Scientist: A helical tryptophan is the landmark of this site on the AraC effector-binding domain-containing protein from Pseudomonas.

The target: MQPTSTYPLSEPRFEQGDELLIAGLGERFSAGKTQGIVDLWQRFVPYIGRVPGQQGHETFGLCHSPDGEGGFEYLAGVRVSRTDELPSGFTHQRLPARRYLVFRHQGPVNSIHETFAAIFQRWLPQSGLQAADAPEFEYYSADFDPVAGTGWVEVWVPLND

The starting two-helix minibinder: SDELLRLLFAMQAALADFRMIFRAAQKNGGFSEEAQKEFDEEHEDFSKLLDEFYDEVERRRNQ

Here is the predicted structure of the unmutated complex.
């Protein structure tokens, strides 16, 4: 397959990820009908720093539970150490220990779309690797601020063990 | 302002679409002509959102 993106990517890293417990606001969406993710994040942001059991200030955009017909669950959340006392309407996902391929966006935020296109349209298709049928996520640094130009975002792709 | 946050979150929604287009292509053994068109459309929409984002950032720096 001929890639459409030539954007330079740093080499991804392999991570043996530990178990993760992510809590936040979740909702079901369909491919091509994901505009509601905007509202989900808007509702979640005020909770950052205030979620019982919260570990750090990194945030997660987690895709999980596909139904084979284009449907999937999306969770805007943070890592937590426990799930008792979660705010009303919160849900959570426990991600088992697993191997991941991790891409970090290195560059100004204004090129982030090129990074994601290069990952999904060029690098992964050419790699011969297949993403596992498991939760996949973006991982945002605590200081991610596109106005200030700080922080980073990572794309975590689950791999079969 | 909420406009920058709205644009940031729209970029996150676009990322979810990229992942789902790729996931479908992977299950189908590659990019069909239809899937490639969807990806190209999403990539162009994402680029427009980034342009809007940086226009808003510049507007705020000039206030």
């Amino acid at each position: 397959m001929q890639p459409t993106s030539t954007y330079p990517l740093s080499e991804p890293r392999f991570e043996q990820g530990d178990e993760l417990l992510i809590a936040g606001l979740g909702e079901r969406f369909s491919a091509g009908k994901t505009q509601g993710i905007v509202d989900l994040w808007q509702r979640f942001v005020p909770y950052i720093g205030r979620v019982p059991g919260q570990q750090g200030h990194e945030t997660f955009g987690l895709c999980h539970s596909p139904d084979g017909e284009g449907g999937f669950e999306y969770l805007a959340g943070v890592r937590v150490s426990r799930t008792d006392e979660l705010p009303s309407g919160f849900t959570h996902q426990r991600l088992p220990a697993r191997r991941y391929l991790v891409f970090r966006h290195q560059g100004p935020v204004n090129s982030i779309h090129e990074t994601f296109a290069a990952i999904f349209q060029r690098w992964l298709p050419q790699s011969g690797l297949q993403a596992a049928d498991a939760p996949e996520f973006e991982y945002y640094s605590a200081d991610f601020d596109p106005v200030a130009g700080t922080g980073w975002v990572e794309v975590w792709v689950p791999l079969n063990d | 302002s909420d406009e920058l946050l709205r644009l940031l979150f729209a970029m996150q929604a676009a990322l979810a679409d990229f992942r789902m287009i790729f996931r479908a292509a992977q299950k189908n053994g590659g990019f069909s002509e239809e899937a490639q068109k969807e990806f190209d459309e999403e990539h162009e929409d994402f680029s427009k959102l980034l342009d809007e984002f940086y226009d808003e950032v510049e507007r705020r720096r000039n206030q």

Colleague: All structures and effects on binding here are computed predictions, presumably reasonable but never measured.

Scientist: The first step pairs binder mutations Phe31Leu and Phe39Leu. Phe31, in the loop, has no steady contact; Phe39, in the second helix, touches target Ala117. Better binder, worse, or equivalent?

Colleague: Predicted worse, so the start remains the working design. Leu31 stays free and Leu39 only grazes target Gln121, perhaps lacking the ring's reach.

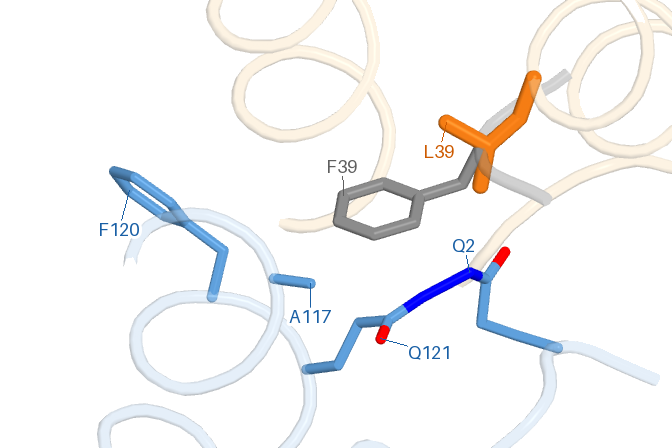
Phe39Leu, old side chain gray and new orange, with target Gln2, Ala117, Phe120 and Gln121 in blue. In every panel, a dashed line is a polar contact in that particular model; the text goes by what most predictions agree on, which may be fewer bonds.

Scientist: Asp17, in the first helix, hydrogen-bonds to target Thr34 and the Gly32 backbone; His43, in the second, meets target His113. Would Asp17Glu with His43Tyr help or hurt?

Colleague: Help, by prediction, and both carry forward. Glu17 keeps those bonds and adds target Ala31, while Tyr43 covers His113, Glu114 and Ala117. Extra reach at either position may contribute.

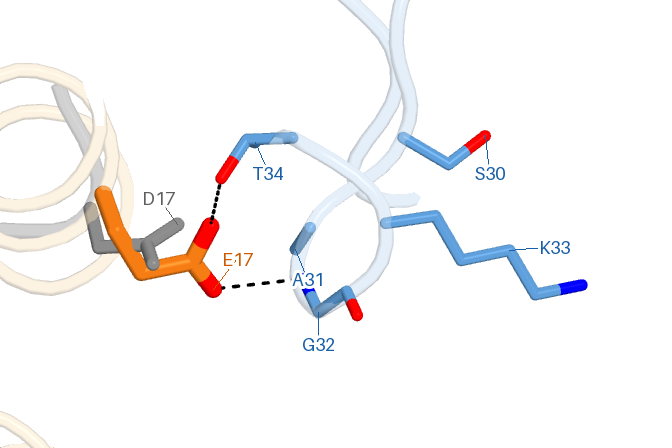
Asp17Glu beside target Ala31, Gly32 and Thr34.

Scientist: Leu15 rests against target Ile112, Phe116 and Glu138, and Gln26 bonds to target Ala131's backbone. Is binding gained or reduced with Leu15Gly and Gln26Ser?

Colleague: Predicted binding is reduced, so neither stays. Glycine scarcely reaches Phe116 and Glu138, and serine has no steady partner. Both are probably too short, and glycine may also loosen the helix.

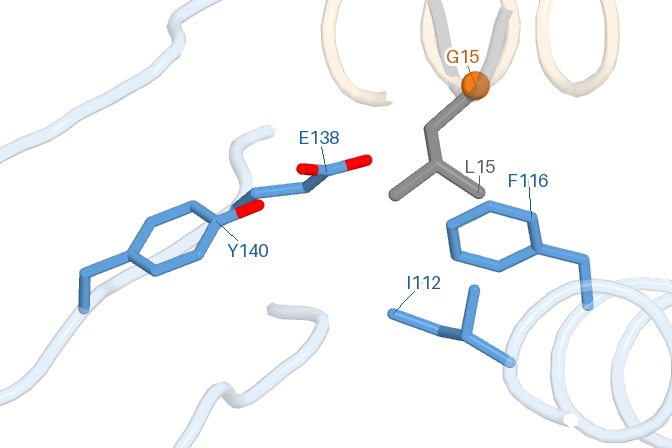
Leu15Gly beside target Ile112, Phe116 and Glu138.

Scientist: Phe9 sits against target Val38, Trp41, Gln42 and Val45, and Val57 against target Val147. How would you describe the impact of Phe9Met with Val57Ser?

Colleague: Most likely negative, as modelled; both are dropped. Met9 misses Val45 and Ser57 loses Val147, so either nonpolar contact could matter.

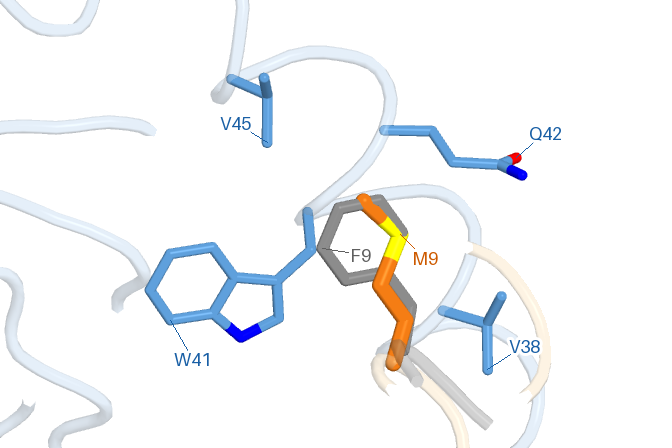
Phe9Met beside target Val38, Trp41, Gln42 and Val45.

Scientist: At that same four-residue patch, does Phe9Trp raise, lower or preserve binding?

Colleague: It lowers predicted binding, so Phe9 stays. Tryptophan touches the same four residues, leaving the loss unexplained by contacts.

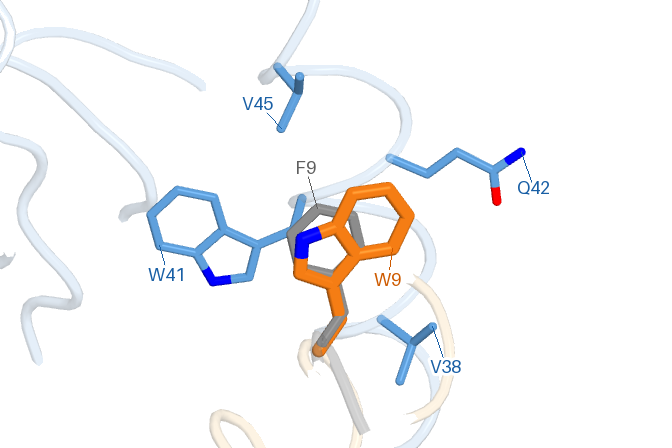
Phe9Trp beside target Val38, Trp41, Gln42 and Val45.

Scientist: Phe31 now touches target Gln121, and Leu50 meets target Val109, Asn110 and His113. Is Phe31Tyr with Leu50Asn beneficial, detrimental or neutral?

Colleague: Beneficial in the prediction; both join the working design. Tyr31 hydrogen-bonds to the target backbone at Phe120, and Asn50 at Asn110. Either may help by satisfying an exposed backbone group.

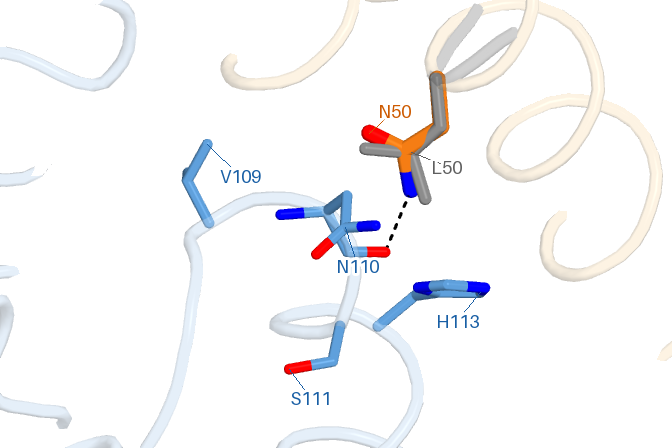
Leu50Asn beside target Val109, Asn110 and His113.

Scientist: Phe9 still holds its patch, while Val57 only brushes target Val147. How do you evaluate Phe9Met with Val57Gln?

Colleague: Equivalent, as computed, and neither is kept. Met9 again misses target Val45, and Gln57 has no steady contact. New packing by binder Leu4 and Met11 may compensate.

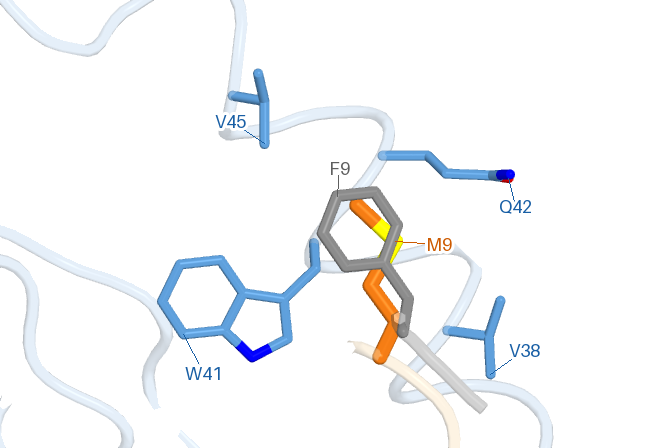
Phe9Met beside target Val38, Trp41, Gln42 and Val45.

Scientist: Gln12 lies against target Trp41 and Tyr140, hydrogen-bonding to the latter. Would Gln12Arg help or hurt?

Colleague: It is predicted to help, and is kept. Arg12 touches both rings, though without that hydrogen bond here. Its positive charge may suit their aromatic faces.

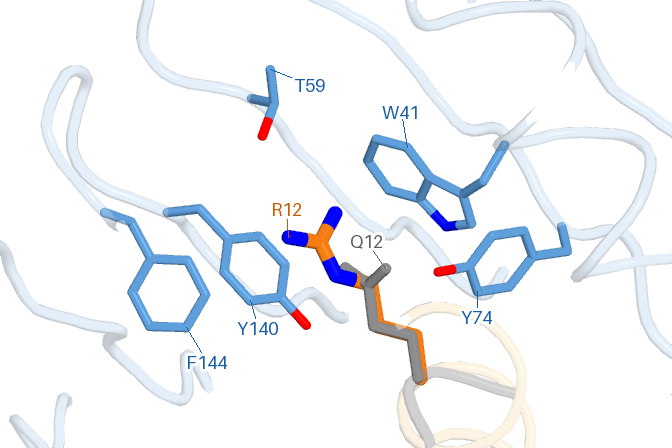
Gln12Arg beside target Trp41, Tyr74 and Tyr140.

Scientist: Gln26 touches target Gln130 and bonds to Ala131's backbone. Is binding gained or reduced with Gln26Trp?

Colleague: Greatly reduced in the prediction, so Gln26 stays. Tryptophan keeps both neighbours and adds target Leu124, but loses the backbone bond. Bulk apparently cannot replace that polar link.

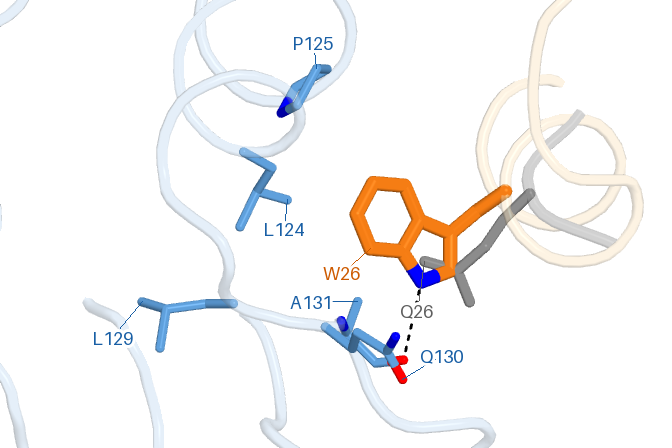
Gln26Trp beside target Leu124, Gln130 and Ala131.

Scientist: Arg19 forms salt bridges with target Glu136 and Glu138 and bonds to the Phe137 and Trp156 backbones. What is the impact of Arg19Met?

Colleague: Most likely negative, as computed; it is discarded. Methionine lies against target Phe120 and both glutamates, but its uncharged side chain makes none of those bonds, which probably explains the loss.

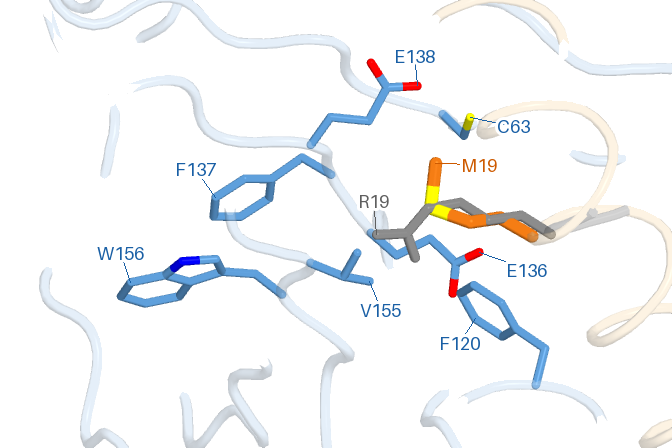
Arg19Met beside target Glu136, Phe137, Glu138 and Trp156.

Scientist: Arg19 has that same network, and Val57 contacts target Val147. Does Arg19Met with Val57Ile raise, lower or preserve binding?

Colleague: It lowers modelled binding, and neither stays. Ile57 retains Val147, while the missing salt bridges and backbone bonds again seem the likely cost.

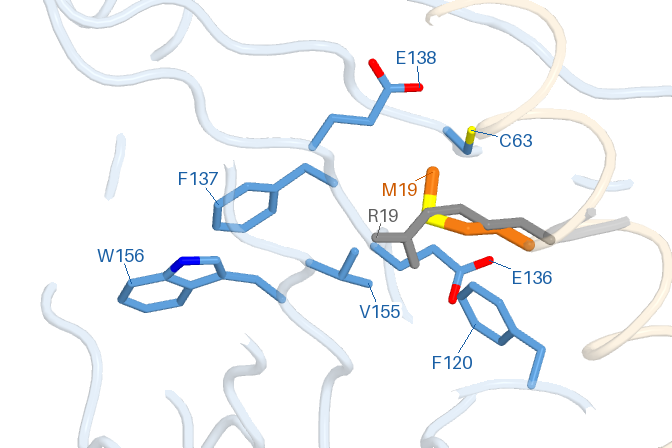
Arg19Met beside target Phe120, Glu136 and Glu138.

Scientist: Asp40, in the second helix, skims target Met1, Gln2 and Gln121. Choose a label for Asp40Asn: beneficial, detrimental or neutral.

Colleague: Neutral by prediction, so it is not adopted. Asn40 gains a hydrogen bond to Gln121, perhaps worth little where water can compete.

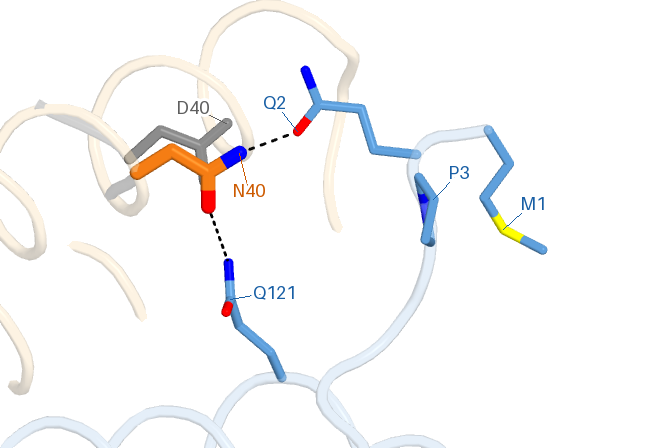
Asp40Asn beside target Met1, Gln2 and Gln121.

Scientist: Leu15 contacts target Ile112, Phe116 and Glu138; Phe18, a turn along, meets target His113 and Phe116. Do Leu15Met and Phe18Leu give a better, worse or equivalent binder?

Colleague: A better one, as predicted, and both enter the working design. Met15 keeps the same partners, Leu18 keeps Phe116, and binder Phe46 now reaches Phe116 too. The cluster may fit more comfortably, though this step isolates neither mutation.

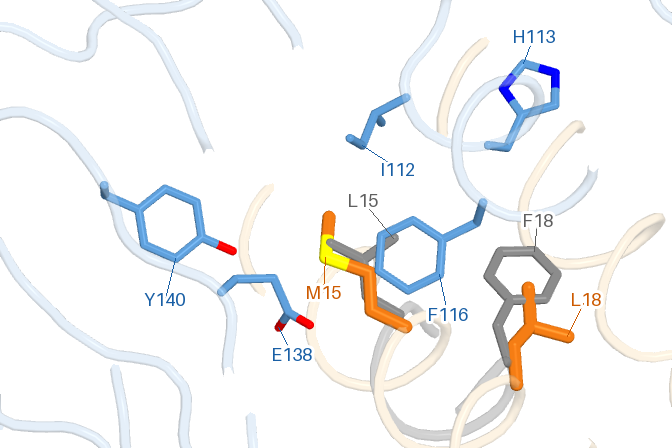
Leu15Met and Phe18Leu beside target Ile112, His113, Phe116 and Glu138.

Scientist: Met15 has those three partners, and Asn50 now touches target His113. Would Met15Leu with Asn50Leu help or hurt?

Colleague: Hurt, by prediction, so both are dropped. Leu15 keeps its partners and Leu50 adds target Asn110 and Ile112, but binder Phe46 loses target Phe116 and binder Arg12 loses a regained bond to target Tyr140. These indirect losses may outweigh the added packing.

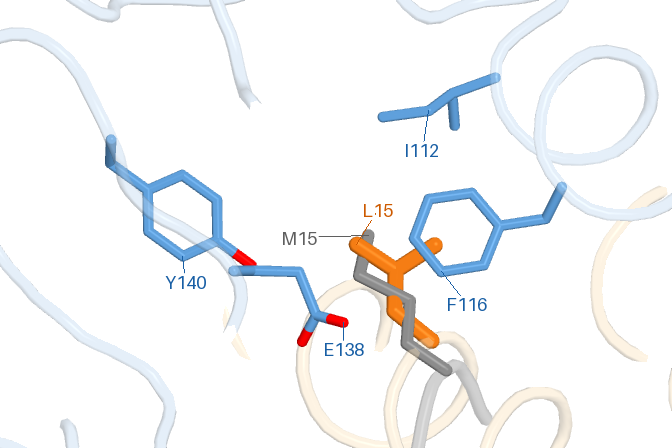
Met15Leu beside target Ile112, Phe116 and Glu138.

Scientist: Phe39 covers target Ala117, Phe120 and Gln121; Phe46 covers target Ile112, His113 and Phe116. Is binding gained or reduced with Phe39Gln and Phe46His?

Colleague: Sharply reduced, as modelled; both phenylalanines stay. Gln39 retains only Gln121, and His46 only His113. Together, these polar replacements probably leave the target helix's nonpolar face poorly covered.

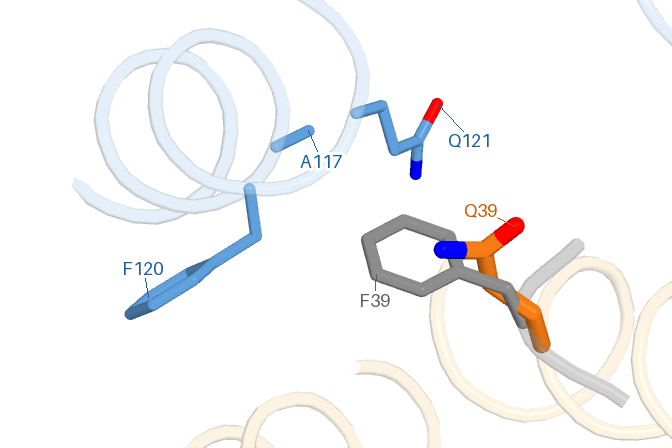
Phe39Gln beside target Ala117, Phe120 and Gln121.

Scientist: Phe46 holds that same patch, and Arg12 meets target Trp41 and Tyr140. How would you describe Arg12Gln with Phe46Leu?

Colleague: The predicted impact is most likely negligible, and neither is kept. Gln12 hydrogen-bonds to both aromatics, while Leu46 loses target Phe116. New bonds from binder Asn50 to the target backbone may offset the losses.

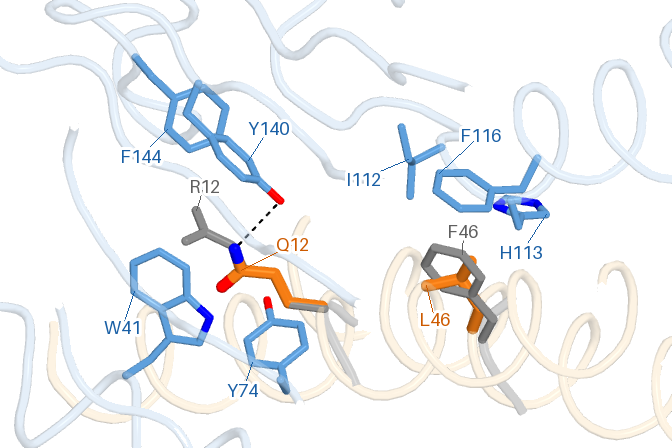
Arg12Gln and Phe46Leu beside target Trp41, Ile112, Phe116 and Tyr140.

Scientist: Phe22 leans on target Phe120 and Leu124. Does Phe22Arg raise, lower or preserve binding?

Colleague: It preserves predicted binding and is not adopted. Arg22 keeps Phe120 and forms a salt bridge with target Glu136, but binder Arg23 loses its own bridge there, suggesting an even trade.

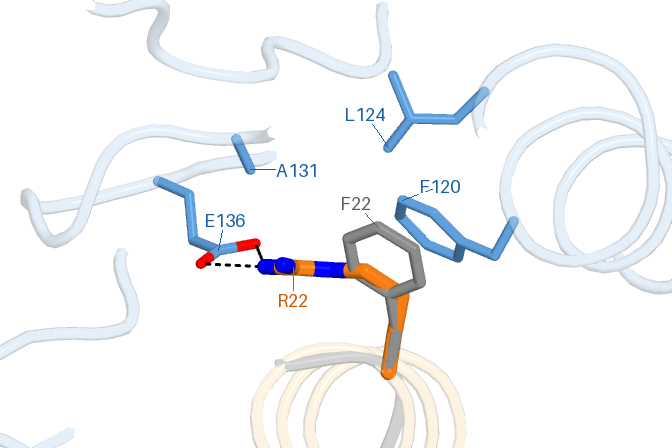
Phe22Arg beside target Phe120, Leu124 and Glu136.

Scientist: Which design is best overall?

Colleague: The one carrying Gln12Arg, Leu15Met, Asp17Glu, Phe18Leu, Phe31Tyr, His43Tyr and Leu50Asn. It is predicted to bind far better than the start, with a confidently modelled interface.

Its sequence: SDELLRLLFAMRAAMAELRMIFRAAQKNGGYSEEAQKEFDEEYEDFSKLNDEFYDEVERRRNQ

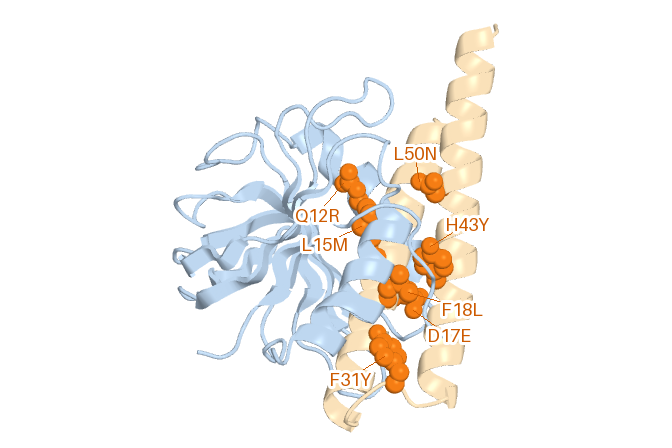
The final complex, target pale blue and binder pale orange, with side chains that differ from the start as orange spheres.

Scientist: What does this target want from a binder?

Colleague: On the binder's first helix, the predictions favor Phe9 against the target's Val38 to Val45 patch, Arg12 beside its Trp41 and Tyr140, Arg19 at its Glu136 and Glu138, and Gln26 bonding to its Ala131 backbone. Single mutations support each choice.

Paired mutations, with credit less certain, favor nonpolar side chains at binder positions 15, 18, 39 and 46, facing target Phe116 and Phe120. They also favor Tyr43 along that target helix, and side chains able to hydrogen-bond at binder positions 17, 31 and 50.

The predictions argue against tryptophan at 9 or 26, losing the charge at 19, shortening 15 and 26 together, or making both 39 and 46 polar.